# A nanobody against the helical face of TnpV

This site on the TnpV protein from Peptoniphilaceae poses a problem of mixed chemistry. Its helices interleave acidic and basic side chains with hydrophobic ones, so a binder must cover nonpolar surface without stranding the charges beside it.

Target sequence: MTVKVMDNKQYQKINGYWIPETKIESEQRPIRKYGHMRWKYLRESEKLSDMELLSELEITGQLMNYLADIEEEAEKIKDSRSAMMKERKIDSSLQKSNYQAYLQGVLQIEMELEEVILNTIVYA

Starting nanobody (VHH): QVQLQESGGGLVQAGGSLRLSCAASGSTSSLYFVTWYRQAPGKQREWVATMLGNTITIYASSVEGRFTLSRDNAKNTVYLQMNSLKPEDTAVYYCNLYRRRRDYWGQGTQVTVSS

Predicted complex (target, then binder):
Amino acid sequence: MTVKVMDNKQYQKINGYWIPETKIESEQRPIRKYGHMRWKYLRESEKLSDMELLSELEITGQLMNYLADIEEEAEKIKDSRSAMMKERKIDSSLQKSNYQAYLQGVLQIEMELEEVILNTIVYA
Amino acid sequence: QVQLQESGGGLVQAGGSLRLSCAASGSTSSLYFVTWYRQAPGKQREWVATMLGNTITIYASSVEGRFTLSRDNAKNTVYLQMNSLKPEDTAVYYCNLYRRRRDYWGQGTQVTVSS
């Protein structure tokens, strides 16, 4: 492993070039369900602003970073799941006493989070 | 660049009400992931409530039933309605917006509840 530190930043050598590690992480971040859904939406959109956004991202080489950002933002919203379950008392006590109510509660939370992600991030 | 401004704090008697506002200005920002925190002197910052999109609100147990989040999309503003206020609610209240992997903070608004 060849790692170098310059100006308080870490660099890694890739294909003969020294590249900052923050850029490497950005280019290797996964694009999953929501990133792919956003990409599909942008490709199919007839709105001028969406067409201009996709074109700008492609021209500047920032599309994959943008889609990775979309995925991370969606996952951040999903981090609220546990707080929602706690507030609604969807817990192990409910699971033992009424398994059907527990499952319905979990599914409802997941549907609500999905709707928020789609409306505020993917189809925004 | 997004700038947040809290307002609506003040001095109120126990049992009273205040409505805090968190207004966004700057470019075309949407207040879809907004969290209120509070910090009393000498204490750690405490989570109060979170709003996700237009439909999800989540409250800390200490404020549930007394505090209510709402939004006005035309004014790009989120509100925290605080009812049945207690002296232990005294703190500086901060709003936070999470967007595009960044946290944006307001400067805070003081809420003081006298007994």

All structures and binding effects described here are computed, and none is measured. Numbering is sequential along each chain and follows no antibody scheme.

At the start, the binder's CDR1 lies against the target's K76, I77 and T120. CDR2 covers the target's A83, M84, E112, L113 and V116 and hydrogen-bonds to E87, while CDR3 meets D69, E72, E73 and K76. Every change is in the binder. Each mutant is built on and compared with the incumbent, the best design so far, which is initially the starting nanobody.

## Y32L

The Y32L mutant is predicted to be a worse binder than the incumbent. In CDR1, leucine rests against the target's T120 just as tyrosine does. It gives up a ring and a hydroxyl, but the contacts do not show why that matters.

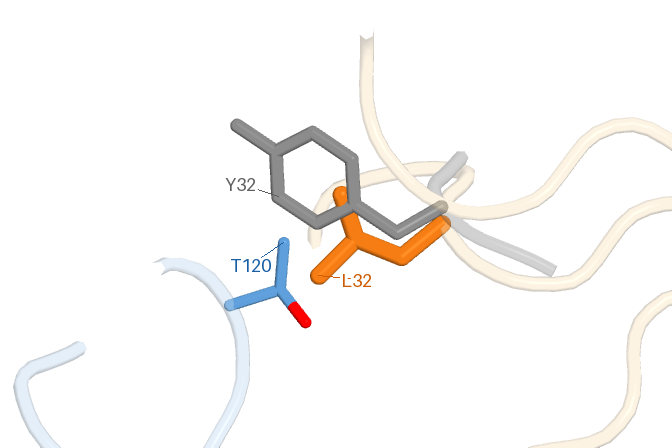
Y32L beside the target's T120, with the old side chain in gray, the new one in orange and target residues in blue. These views use one predicted model apiece and draw its polar contacts as dashes; a bond that most other predictions lack is treated as absent in the text.

## F33L

For F33L, the computed outcome is negative for binding. This CDR1 phenylalanine spans the target's K76 and I77, whereas leucine reaches only K76. The binder's Y32 gains a hydrogen bond to E73 and packing on I77 and I121, while its R101 loses both packing and a salt bridge with D69. The new contacts apparently cannot replace direct coverage of I77 from position 33.

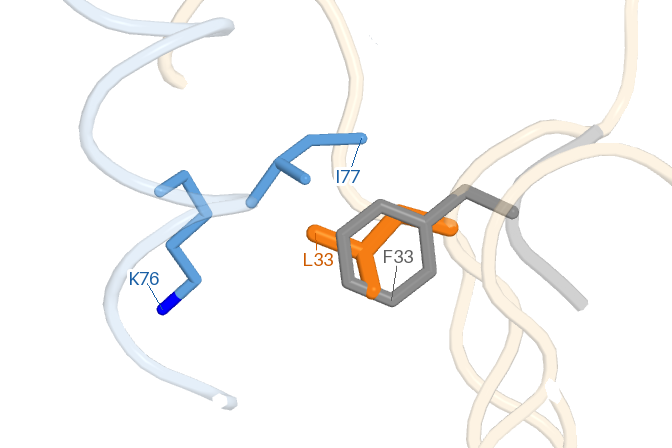
F33L with the target's K76 and I77.

## Y98F

Y98F has an unfavorable predicted effect on binding. The CDR3 ring still lies against the target's K76, and only its hydroxyl is gone. That group may suit the charged surroundings, although no specific hydrogen bond accounts for the loss.

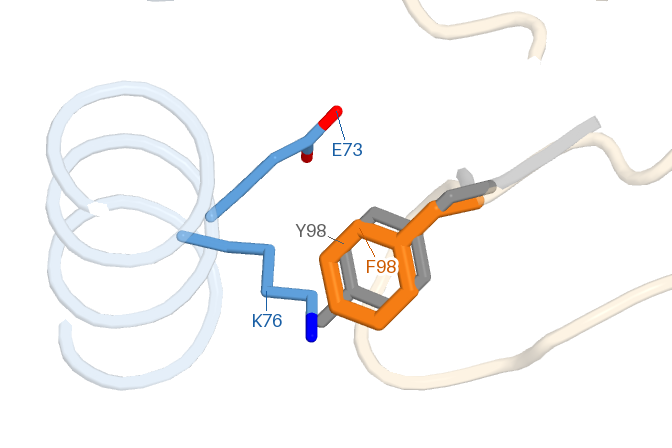
Y98F with the target's E73 and K76.

## I58Y and Y98I

According to the model, I58Y with Y98I likely diminishes binding greatly. The complex cannot be placed reliably, so the new contacts are unknown. Tyrosine may crowd CDR2 against the target's A83 and M84, and isoleucine removes the ring from K76, but the effects cannot be separated.

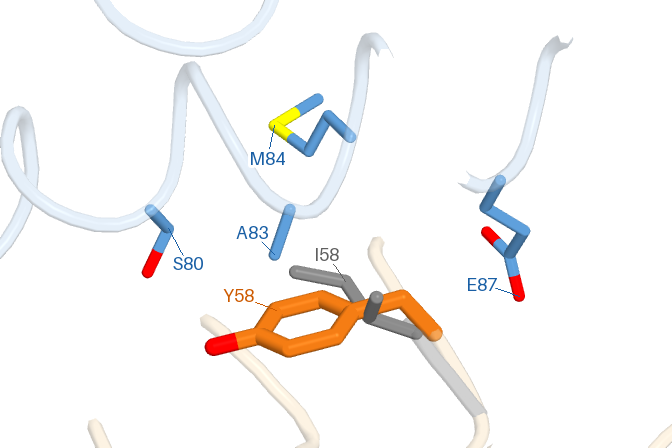
I58Y, with the mutant laid onto the incumbent's pose, near the target's S80, A83, M84 and E87.

## Y98E and R100W

Y98E with R100W appears to compromise predicted binding severely. Glutamate only grazes the target's E73 and K76, where tyrosine rests on K76. At CDR3 position 100, tryptophan keeps arginine's backbone hydrogen bond to E73 and adds packing on D69 and I70, while the binder's R101 loses its hold on D69. Lost ring packing and an acid near E73 are plausible costs, though neither change is isolated.

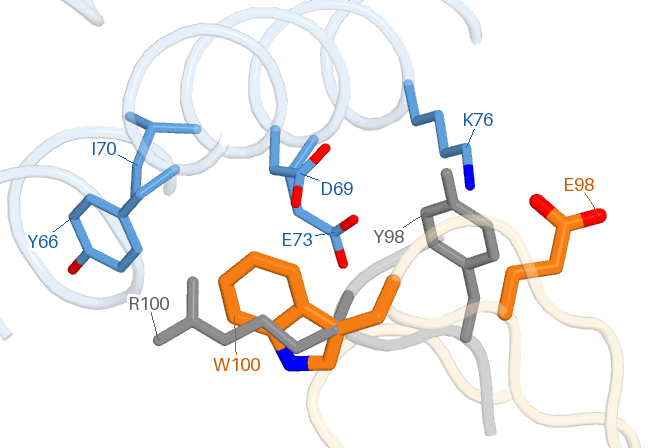
Y98E and R100W with the target's Y66, D69, I70, E73 and K76.

## Y32W and F33G

The mutant combining Y32W and F33G is a far worse binder than the incumbent in the prediction. Tryptophan keeps the contact with the target's T120, but glycine has no side chain to cover K76 and I77. The binder's R101 also loses its salt bridge to D69. The vacancy at 33 is a likely contributor, with tryptophan's share unknown.

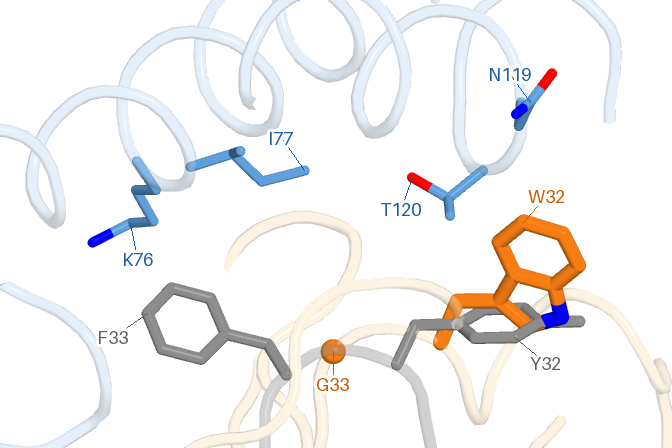
Y32W and F33G with the target's K76, I77, N119 and T120.

## Y98Q

The computed outcome for Y98Q is strongly negative. Glutamine merely brushes the target's E73 and K76, and the binder's F33 trades K76 for E73 and I121. Both positions thus lose their packing on the lysine, suggesting that polarity cannot substitute for a ring against its hydrocarbon stem.

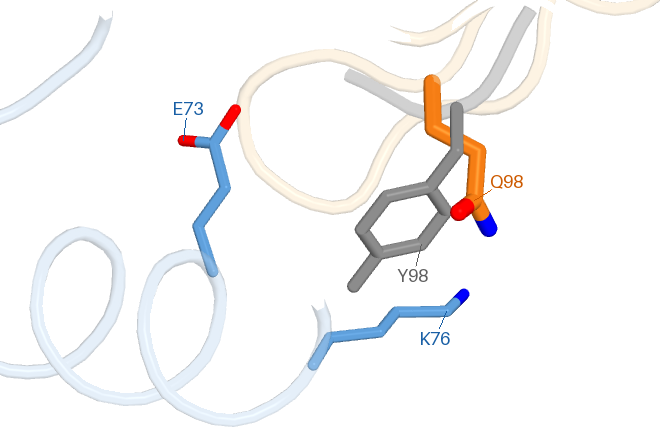
Y98Q with the target's E73 and K76.

## F33I and R100Y

Together, F33I and R100Y have a roughly neutral predicted effect, and the incumbent stays. Isoleucine preserves contact with the target's K76 and I77. Tyrosine keeps the backbone bond to E73 and packs against D69 and E73. The binder's R101 gains packing on R29 but loses its D69 salt bridge. Both changes may be harmless, or one may offset the other.

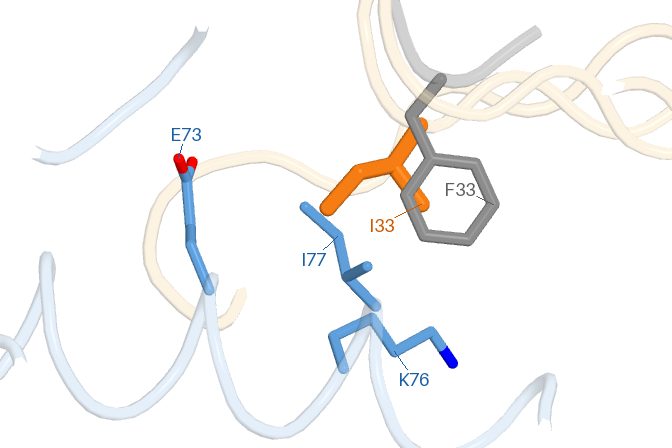
F33I with the target's E73, K76 and I77.

## Y32L and Y98W

The model indicates that Y32L with Y98W likely weakens binding by a wide margin. Leucine still meets the target's T120, and tryptophan extends over E73 as well as K76. The penalty exceeds that of Y32L alone, suggesting that the larger ring fits poorly despite its broader contact.

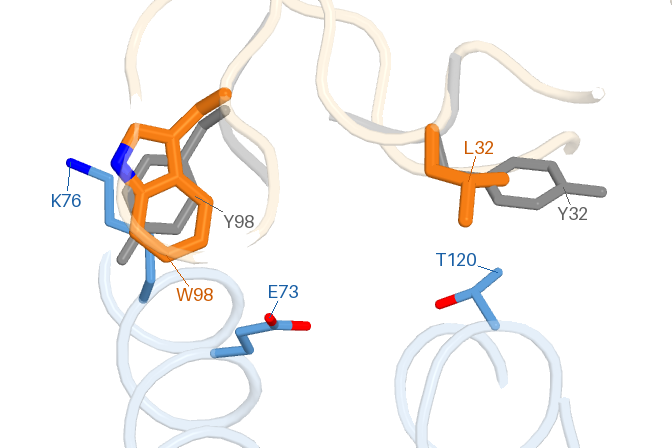
Y32L and Y98W with the target's E73, K76 and T120.

## I58L

I58L appears to compromise modelled binding. Leucine retains isoleucine's contacts with the target's A83 and M84 and also reaches E87. The two are isomers, so shape is the likely issue: moving the branch outward may loosen the fit or press nonpolar atoms against the acid.

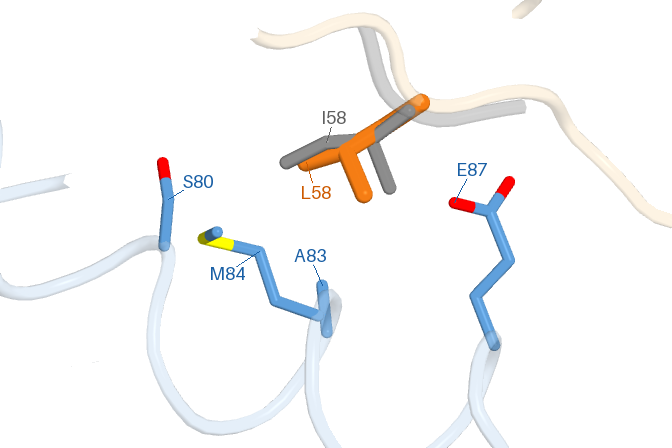
I58L with the target's S80, A83, M84 and E87.

## R99K

The R99K mutant is predicted to bind about as well as the incumbent, and is not carried forward. Both side chains at this CDR3 position are positive and only skim the target's E73, so the exchange alters little.

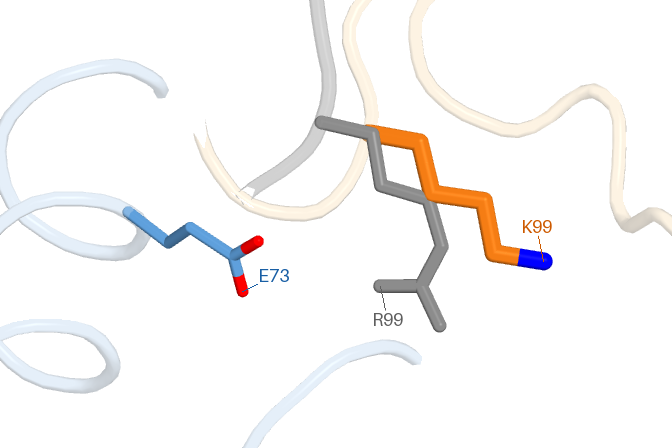
R99K with the target's E73.

## Y32N and R100K

For Y32N with R100K, the computed outcome is positive for binding, and this mutant becomes the incumbent. Asparagine maintains the contact with the target's T120. Lysine loses the backbone hydrogen bond to E73 and hardly meets that residue. The contacts do not explain the gain, and neither change can be credited alone.

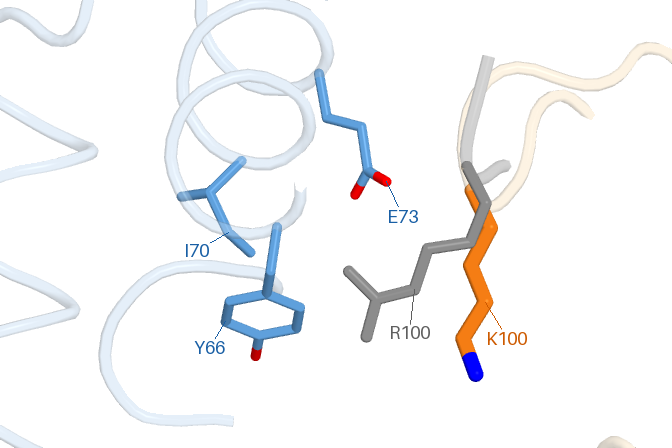
R100K with the target's Y66, I70 and E73.

## F33W

F33W is strongly unfavorable for predicted binding. Phenylalanine sits against the target's K76 and I77, but with tryptophan the complex has no dependable placement. The fused rings may be too large for this space.

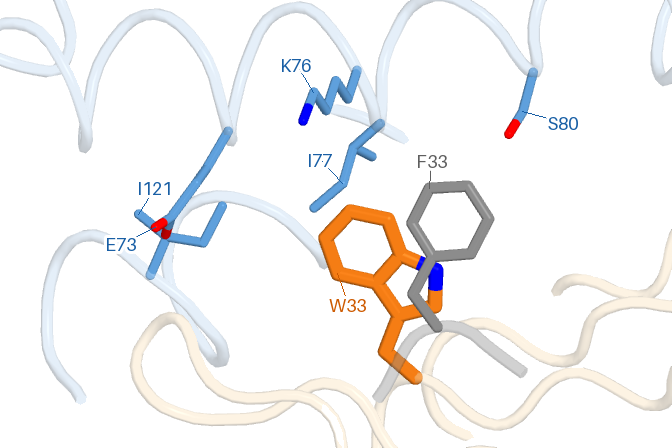
F33W with the target's E73, K76, I77, S80 and I121.

## N32S and Y59N

In the model, N32S with Y59N likely diminishes binding. Serine still touches the target's T120, and CDR2 position 59 keeps its hydrogen bond to E87, which comes from the backbone and needs no tyrosine ring. These contacts reveal neither the cause nor which change is responsible.

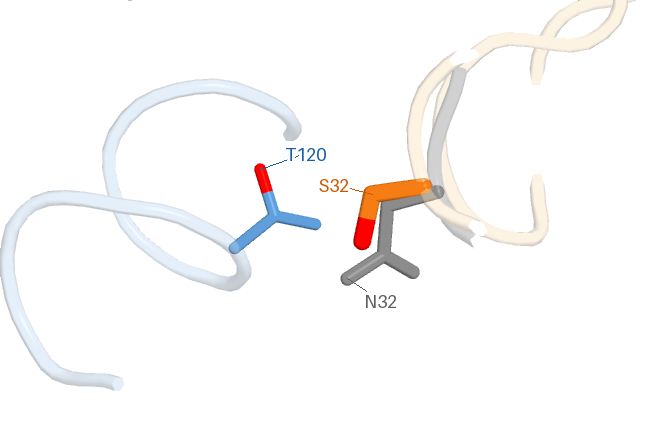
N32S beside the target's T120.

## G53Y

G53Y appears to do heavy damage to predicted binding. The CDR2 glycine has only slight contact with the target's V116 and T120, while tyrosine packs against both and N119. The binder's L52 also gains contact with V116, and its R101 with E73. Added contact is evidently not enough; the loop may need glycine's small size or backbone freedom.

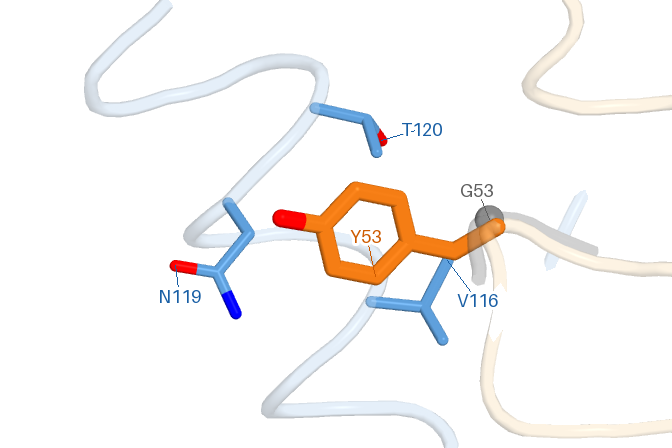
G53Y with the target's V116, N119 and T120.

## I58W

The I58W mutant is predicted to be a far worse binder than the incumbent. Isoleucine's seat against the target's A83 and M84 gives way to an uncertain binding arrangement. Since this change stands alone, it supports the inference that position 58 has little room for a large ring.

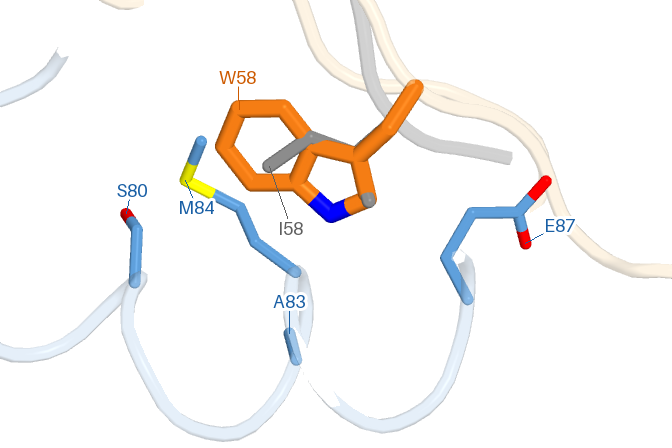
I58W with the target's S80, A83, M84 and E87.

## K100L

The computed outcome for K100L is positive, and it joins N32 in a new incumbent. Where lysine only grazes the target's E73, leucine packs against Y66, D69 and I70, and the backbone bond to E73 returns. The binder's R99 forms a salt bridge with E73, while its R101 gains packing on R29 and loses the D69 bridge. Leucine probably suits the nonpolar surface of Y66 and I70, leaving neighboring arginines to pair with the acids.

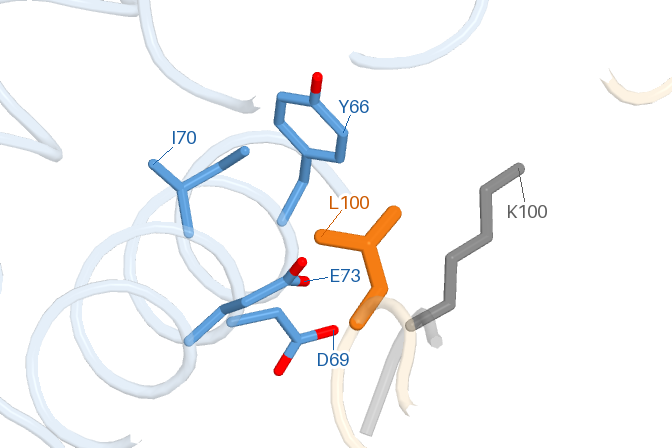
K100L with the target's Y66, D69, I70 and E73.

## The resulting design

The best design overall carries Y32N and R100L, the latter reached through lysine. It is predicted to bind far better than the start, with a confidently modelled interface.

Final sequence: QVQLQESGGGLVQAGGSLRLSCAASGSTSSLNFVTWYRQAPGKQREWVATMLGNTITIYASSVEGRFTLSRDNAKNTVYLQMNSLKPEDTAVYYCNLYRLRRDYWGQGTQVTVSS

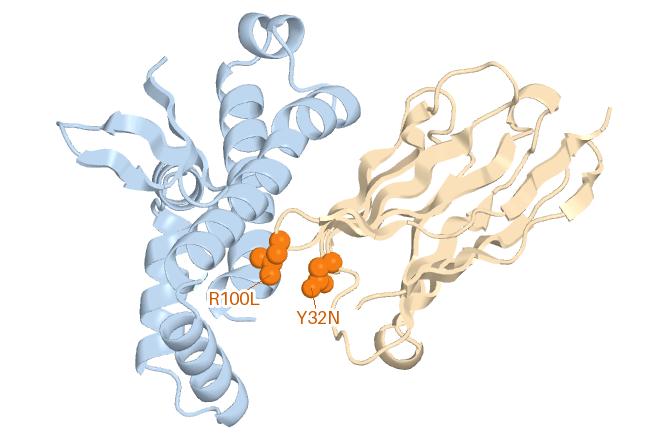
The whole final complex, with the target in pale blue, the binder in pale orange and side chains that differ from the start as orange spheres.

## What this target wants from a binder

The predictions favor closely fitted hydrophobic side chains bordered by polar ones. At binder position 33, they favor covering both K76 and I77 of the target, as phenylalanine does; isoleucine remains a possibility, seen only alongside another change. Position 98 favors tyrosine against K76, and position 58 isoleucine against A83 and M84. The binder's L52 and I56 extend the packing over I77, M84, E112, L113 and V116, though neither is varied here.

Position 100 favors leucine on the target's Y66 and I70, flanked by the binder's R99 and R101 pairing with E73 and E72. Backbone hydrogen bonds from positions 59 and 100 reach the target's E87 and E73. Asparagine at 32 is compatible with T120, but its own contribution is unresolved. Like charges remain close between binder E64 and target E87, and between binder R101 and target R29, at unknown cost.

The predictions argue against tryptophan at 33 or 58, leucine at 32, 33 or 58, replacing Y98, and bulk at G53. They do not require the salt bridge to the target's D69, and they favor a good fit over simply adding contact.